Designing a nanobody against a PqqD family protein

The surface this nanobody covers is made mostly of β-strands, with hydrophobic side chains lying among a few polar and acidic ones. It belongs to the target, a PqqD family protein from Erythrobacteraceae, possibly one domain of a longer chain. No binder here has been made or tested; all structures and binding effects are computed.

Target sequence: MSEVISSRTVPLPAKDVLSTEVSGAAVLMSMDSGKFIELNETGRDIWKLTDGSTSVSQIVDTLQEQYDVAHDHCLAEVVALYRKLHEEGLVEISS

Starting nanobody: QVQLQESGGGLVQPGGSLRLSCAASGSTEIILIMGWYRQAPGKQRELVAAILYSGNAGYADSVKGRFTISRDNAKNTVYLQMNSLKPEDTAVYYCTASIDGYGDAYWGQGTQVTVSS

Computed backbone of the complex, before any changes:
Amino acid sequence: MSEVISSRTVPLPAKDVLSTEVSGAAVLMSMDSGKFIELNETGRDIWKLTDGSTSVSQIVDTLQEQYDVAHDHCLAEVVALYRKLHEEGLVEISS
Amino acid sequence: QVQLQESGGGLVQPGGSLRLSCAASGSTEIILIMGWYRQAPGKQRELVAAILYSGNAGYADSVKGRFTISRDNAKNTVYLQMNSLKPEDTAVYYCTASIDGYGDAYWGQGTQVTVSS
Repeated sequence: MSEVISSRTVPLPAKDVLSTEVSGAAVLMSMDSGKFIELNETGRDIWKLTDGSTSVSQIVDTLQEQYDVAHDHCLAEVVALYRKLHEEGLVEISS
Repeated sequence: QVQLQESGGGLVQPGGSLRLSCAASGSTEIILIMGWYRQAPGKQRELVAAILYSGNAGYADSVKGRFTISRDNAKNTVYLQMNSLKPEDTAVYYCTASIDGYGDAYWGQGTQVTVSS
């Protein structure tokens, strides 16, 4: 299936992912792979918006309300994060 | 630097119970993830259960409803309560601990669990 991530993509947390916040960061772990990733404050905020009903475009809009960041830079960072999370089996990407 | 010491393994009949413990020493940082893997002869090592510092826990499908993982953050100790044991649970069980996302997990030496009639 397509692995292209765009502003229209609506990411969904994968099944059997554990998550928590520690010291302002987030930790995600896949029970399927046993791999985990640590996210900084921005990644944590993006993860909190990852609910299977919020598009990348909407996530970018929300982040721009909270951070002084250019749209194209924010979009690139959000897309890069979801590509990484998808590669690690932590989110589902589908149209 | 982090050392893990498992205990509680042994020989048990099918349907029986065992409680594994694993104490971590030597860490000055929060241990974000503690868990248990197992490896049966001739098989690949598999994740059995994991528990985050928050207490949020996950399990392999093969053990859901039978095994319970818990942790005592003050003692840096993780526990695995294993109930309704089956011969298929026979394996060496390894404790693991992860401090951050940059280093490899720390591993214990393993403790043998044998389920046999």

Numbering runs sequentially along each chain and follows no antibody scheme. In the starting model, the binder's CDR1 loop meets target Val22, Val27, Met29 and Phe36. CDR2 lies over target Leu18, Ser19 and Thr20 and reaches Met29 and Met31, while CDR3 touches target Phe36 and Glu38. From the framework, binder Leu47 rests against target Met31, and Lys64 forms a salt bridge with target Asp16.

Every mutation is in the binder. Each candidate is built from, and compared with, the baseline, meaning the best design so far.

Candidate 1. The mutation is p.Ser98Asp, and predicted binding worsens. Ser98, in CDR3, lies against target Phe36. Aspartate keeps that contact, but a carboxylate is costly to shield from water beside an aromatic ring, which may explain the decline. Elsewhere, binder Ser54 loses its packing with target Thr20. The baseline stays as it is.

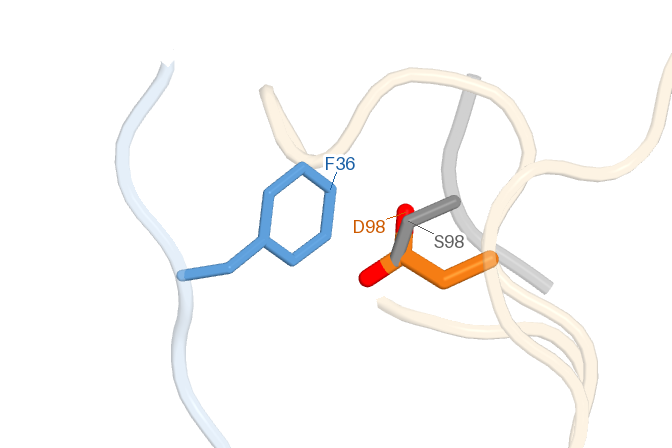
Close-up of p.Ser98Asp with target Phe36, showing the old side chain in gray, the new one in orange and the target in blue. Only one of the repeated predictions is pictured each time, with dashes for its possible hydrogen bonds; a bond that most other predictions lack is treated as absent in the text.

Candidate 2. For p.Ser54Val + p.Tyr59Trp, predicted affinity falls steeply. In the baseline's CDR2, Ser54 hydrogen-bonds to target Thr20 and sits snugly against it, while Tyr59 only grazes target Met31. The candidate yields no reliable model of the complex. Valine's side chain cannot hydrogen-bond and tryptophan needs more room than tyrosine, so either could be responsible. Both are discarded.

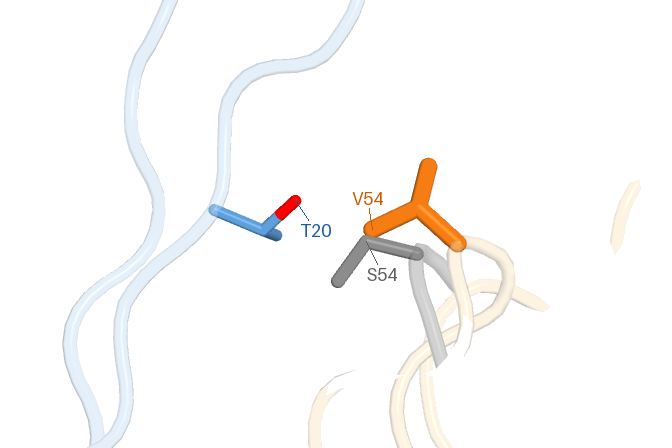
Close-up of p.Ser54Val with target Thr20.

Candidate 3. On this prediction, p.Ser98Ala would make binding stronger. Alanine keeps the CDR3 contact with target Phe36, and binder Tyr102 now settles against target Glu38. Taken with the aspartate result, this suggests that the ring prefers a small nonpolar neighbor, with no polar group to be stripped of water. The candidate becomes the baseline, and Ala98 is carried forward.

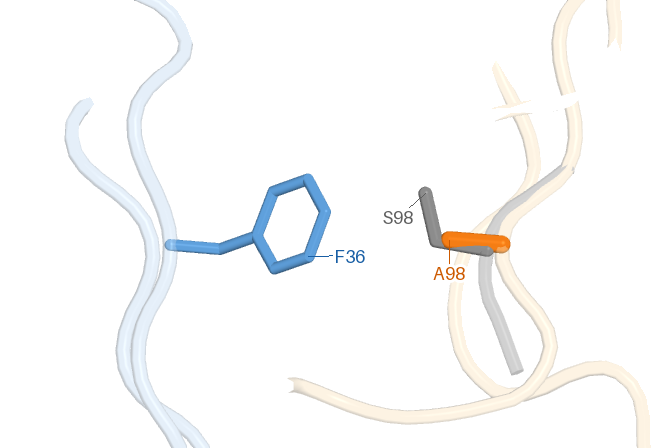
Close-up of p.Ser98Ala with target Phe36.

Candidate 4. With p.Ala57Ile + p.Gly103Ile, modelled binding weakens sharply. Position 57 in CDR2 only brushes target Leu18, and position 103 in CDR3 only brushes target Phe36, both before and after. The changes appear elsewhere: binder Ala50 leaves target Met31, binder Tyr102 leaves target Glu38, and binder Asp100 comes close to the like charge of Glu38. The branched side chains may shift the loops, though their separate effects are unknown. Neither is kept.

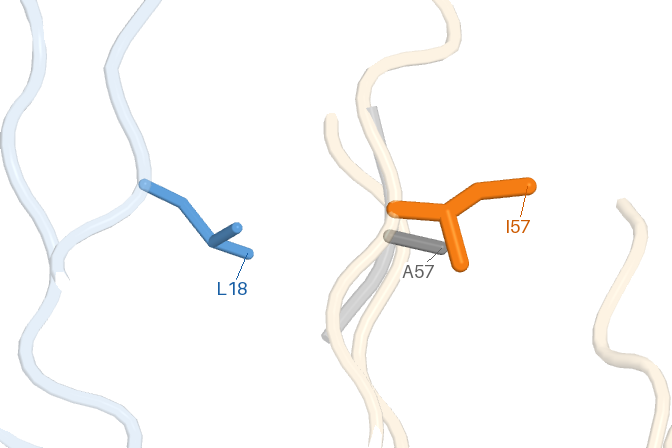
Close-up of p.Ala57Ile with target Leu18.

Candidate 5. The mutation is p.Gly58Val, and predicted binding worsens greatly. Gly58, in CDR2, makes only glancing contact with target Leu18 and Met31, yet with valine the binder has no dependable placement on the target. A glycine with little contact can still matter, because it fits tight spaces and allows unusual backbone angles. Either property could be at work here, and glycine stays.

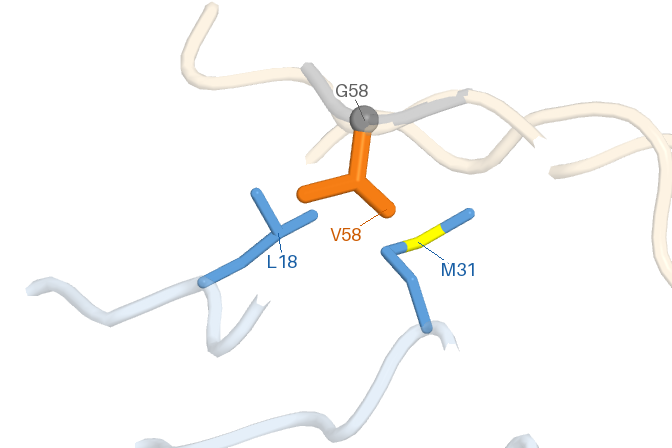
Close-up of p.Gly58Val with target Leu18 and Met31, the variant superimposed on the baseline's pose.

Candidate 6. For p.Ala57Asp, predicted affinity is about maintained. Aspartate skims target Leu18 just as alanine does. A charge is tolerated here although it is unfavorable at position 98, probably because this CDR2 side chain sits at the rim of the interface and stays in water. The baseline is unchanged.

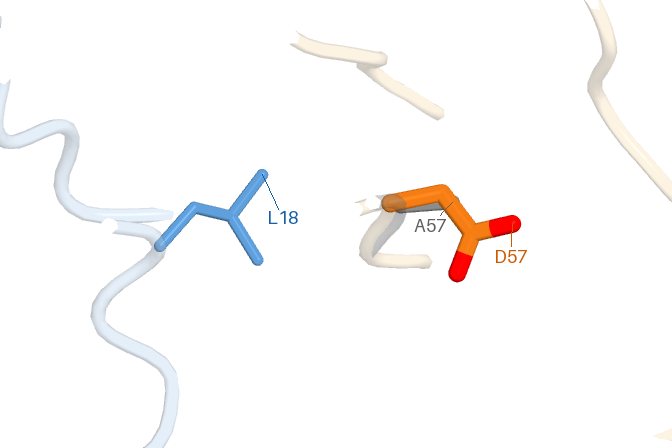
Close-up of p.Ala57Asp with target Leu18.

Candidate 7. On this prediction, p.Ala57Gly + p.Gly103Asp would leave binding much the same. The faint contacts persist, between position 57 and target Leu18 and between position 103 and target Phe36. Unless the two effects cancel, neither the methyl group of Ala57 nor the flexibility of Gly103 is essential. The pair is not adopted.

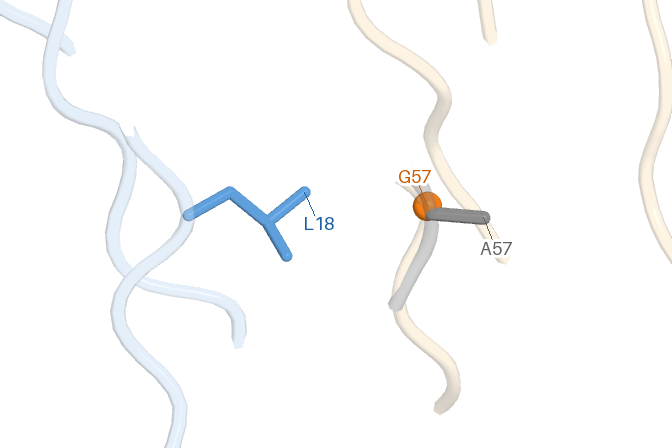
Close-up of p.Ala57Gly with target Leu18.

Candidate 8. With p.Ile33Phe, modelled binding weakens severely. Ile33, in CDR1, nestles against target Met29 and Phe36 in the hydrophobic middle of the site. With phenylalanine, no trustworthy bound arrangement emerges. Both residues are hydrophobic, so shape is the likely issue: a longer, rigid ring may fit poorly where a compact branched chain fits well. Isoleucine is retained.

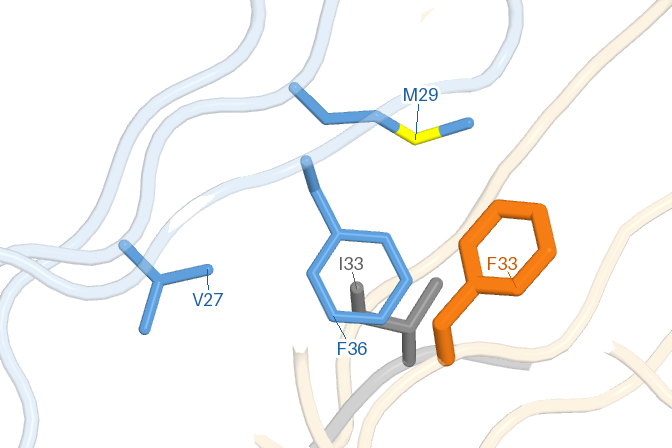
Close-up of p.Ile33Phe with target Val27, Met29 and Phe36.

Candidate 9. The mutations are p.Leu32Met + p.Gly58Trp, and predicted binding is far worse. In the baseline, Leu32 of CDR1 rests on target Val22 and Val27, and Gly58 of CDR2 lies lightly by target Leu18 and Met31. The candidate's pose is too uncertain for its contacts to be read. Since valine at 58 is already disruptive on its own, tryptophan is the natural suspect, and the effect of methionine remains unknown. Both are dropped.

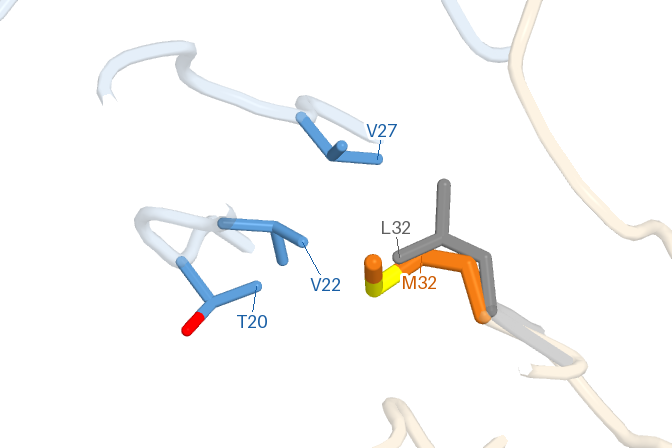
Close-up of p.Leu32Met with target Thr20, Val22 and Val27, the variant superimposed on the baseline's pose.

Candidate 10. For p.Tyr102Glu, predicted affinity stays roughly level. Tyr102, in CDR3, leans on target Glu38, whereas glutamate makes no lasting contact with the target and presumably points into water. The tyrosine contact therefore seems to be worth little, and is unlikely to be the main reason that Ala98 helps. The baseline keeps Tyr102.

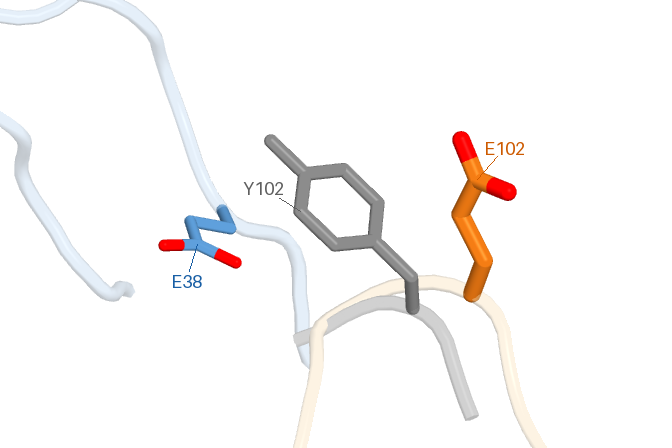
Close-up of p.Tyr102Glu with target Glu38.

Candidate 11. On this prediction, p.Ala57Trp would make binding weaker. For all its size, tryptophan touches target Leu18 no more firmly than alanine, so the contacts do not explain the loss. Across the candidates, this CDR2 position appears to accept small or polar residues and to gain nothing from hydrophobic bulk. Ala57 remains.

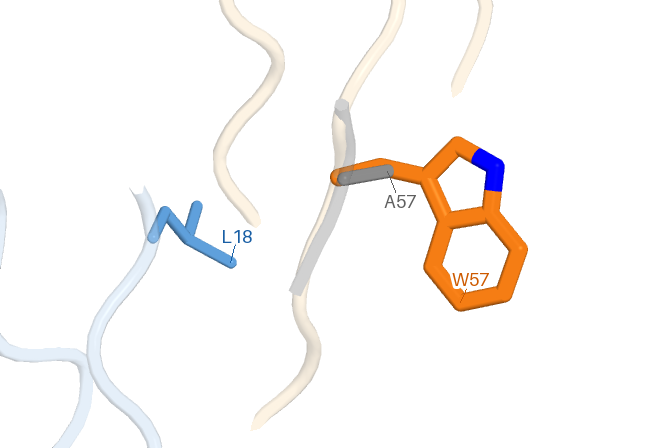
Close-up of p.Ala57Trp with target Leu18.

Candidate 12. With p.Tyr59Phe, modelled binding holds about steady. The CDR2 ring still just reaches target Met31, and framework Leu47 of the binder picks up a contact with target Met29, to no clear benefit. The tyrosine hydroxyl looks dispensable, although this says little about the larger tryptophan in candidate 2. The baseline does not change.

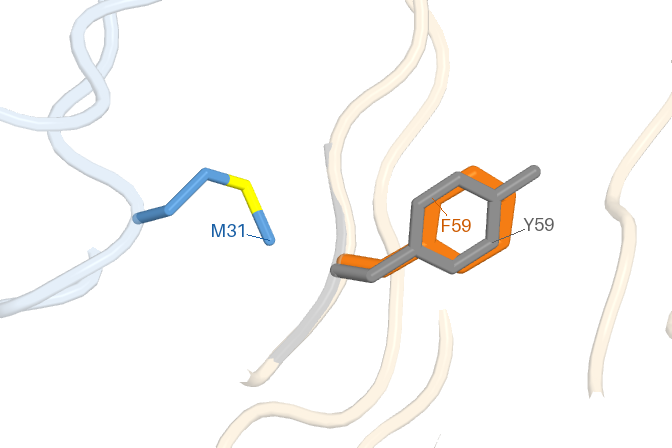
Close-up of p.Tyr59Phe with target Met31.

Candidate 13. The mutations are p.Ile33Phe + p.Gly101Ala, and predicted binding worsens by a wide margin. This time Phe33 can be placed, against the same target Met29 and Phe36 that isoleucine touches. In CDR3, the backbone hydrogen bond from Gly101 to target Glu38 gives way to packing of alanine against Phe36 and Glu38. Binder Ser54 also loses its packing with target Thr20. Losing the hydrogen bond may hurt, but Phe33 alone causes a large drop, so the share due to Ala101 is unclear. Neither is carried forward.

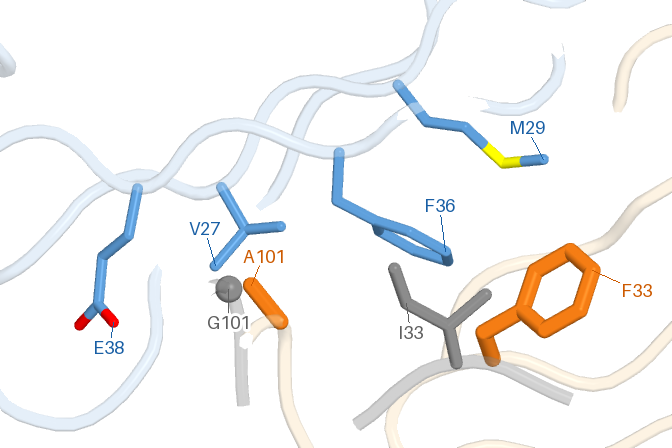
Close-up of p.Ile33Phe + p.Gly101Ala with target Val27, Met29, Phe36 and Glu38.

Candidate 14. For p.Leu32Tyr + p.Gly58Ser, predicted affinity drops heavily. No credible complex is obtained, so the contacts cannot be followed. Tyrosine may be too large for the place that Leu32 fills against target Val22 and Val27. Alternatively, even serine may be too much at position 58, near target Leu18 and Met31. Both Leu32 substitutions come paired with the loss of Gly58, so the evidence for keeping the glycine is firmer than that for the leucine. Both residues stay.

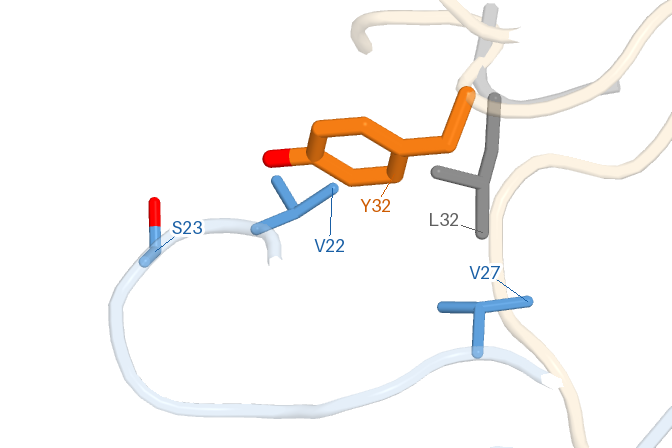
Close-up of p.Leu32Tyr with target Val22, Ser23 and Val27.

Candidate 15. On this prediction, p.Ser54Asp + p.Asn56Thr would make binding stronger. In CDR2, Asp54 preserves the hydrogen bond and close fit that serine has with target Thr20, and a carboxylate is a good acceptor. Position 56 trades asparagine's hydrogen bond to the backbone of target Ser19 for contact with target Leu18, which suits threonine's methyl group. Binder Leu47 also gains contact with target Met29. The benefit cannot be divided between the mutations, and both enter the new baseline.

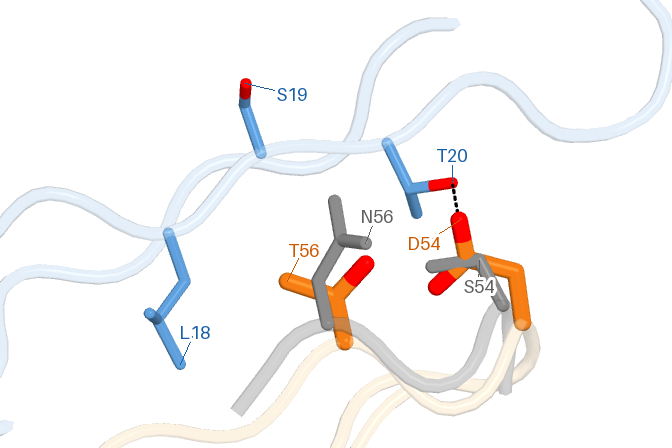
Close-up of p.Ser54Asp + p.Asn56Thr with target Leu18, Ser19 and Thr20.

Candidate 16. With p.Asp100Ser, modelled binding improves. Asp100, in CDR3, makes only slight contact with target Phe36 and Glu38, whereas serine hydrogen-bonds to Glu38. The likely reason for the gain is that a hydroxyl donor replaces a negative charge beside an acidic residue. Other contacts appear too: binder Ile30 and Tyr53 meet target Val22, and binder Leu32 reaches Glu38. Ser100 is kept.

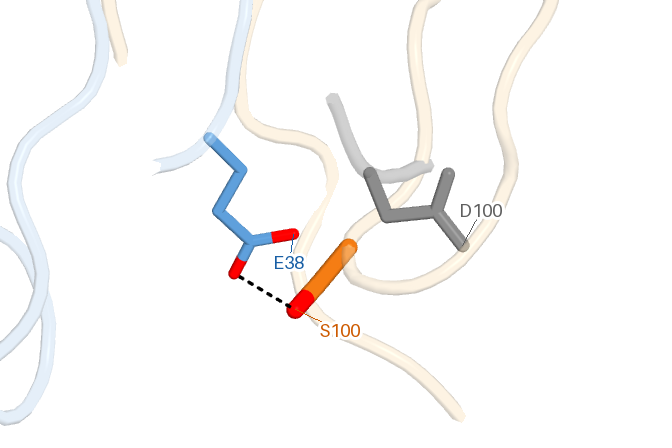
Close-up of p.Asp100Ser with target Glu38.

The best design overall is candidate 16, which carries p.Ser54Asp + p.Asn56Thr + p.Ser98Ala + p.Asp100Ser. Its interface is modelled with confidence, and it is predicted to bind far better than the starting nanobody.

Final nanobody: QVQLQESGGGLVQPGGSLRLSCAASGSTEIILIMGWYRQAPGKQRELVAAILYDGTAGYADSVKGRFTISRDNAKNTVYLQMNSLKPEDTAVYYCTAAISGYGDAYWGQGTQVTVSS

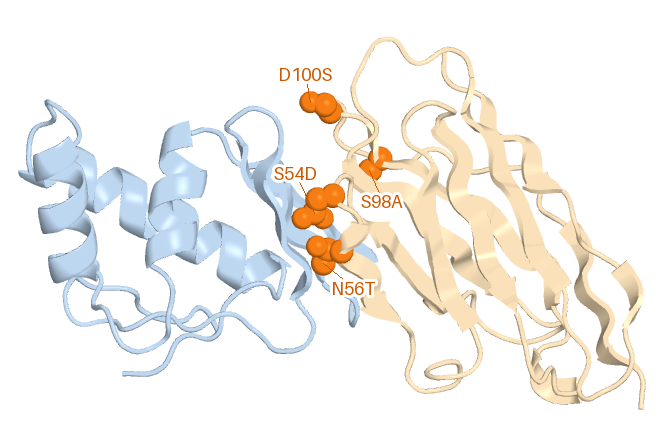
The whole final complex, with the target in pale blue, the binder in pale orange and the side chains that differ from the start as orange spheres.

What does this target want from a binder? Over the hydrophobic patch of target Val22, Val27, Met29, Met31 and Phe36, the predictions favor closely fitting aliphatic side chains. Binder Leu32 and Ile33 cover its middle, supported by Ile30, Leu47, Ala50 and the ring of Tyr53. A small nonpolar residue, Ala98, suits the spot beside target Phe36.

Along target Leu18, Ser19 and Thr20, the predictions favor binder Leu52 together with a hydrogen-bonding residue at 54 and a small, partly nonpolar one at 56, supplied as a pair by Asp54 and Thr56. At target Glu38 they favor neutral hydrogen-bond partners, namely binder Ser100 and the backbone of Gly101.

The predictions argue against phenylalanine at binder position 33, replacement of Gly58, a large hydrophobic residue at 57, and aspartate at 98 or 100. Positions 59, 102 and 103 tolerate some substitutions, but none of those tried brings a predicted gain.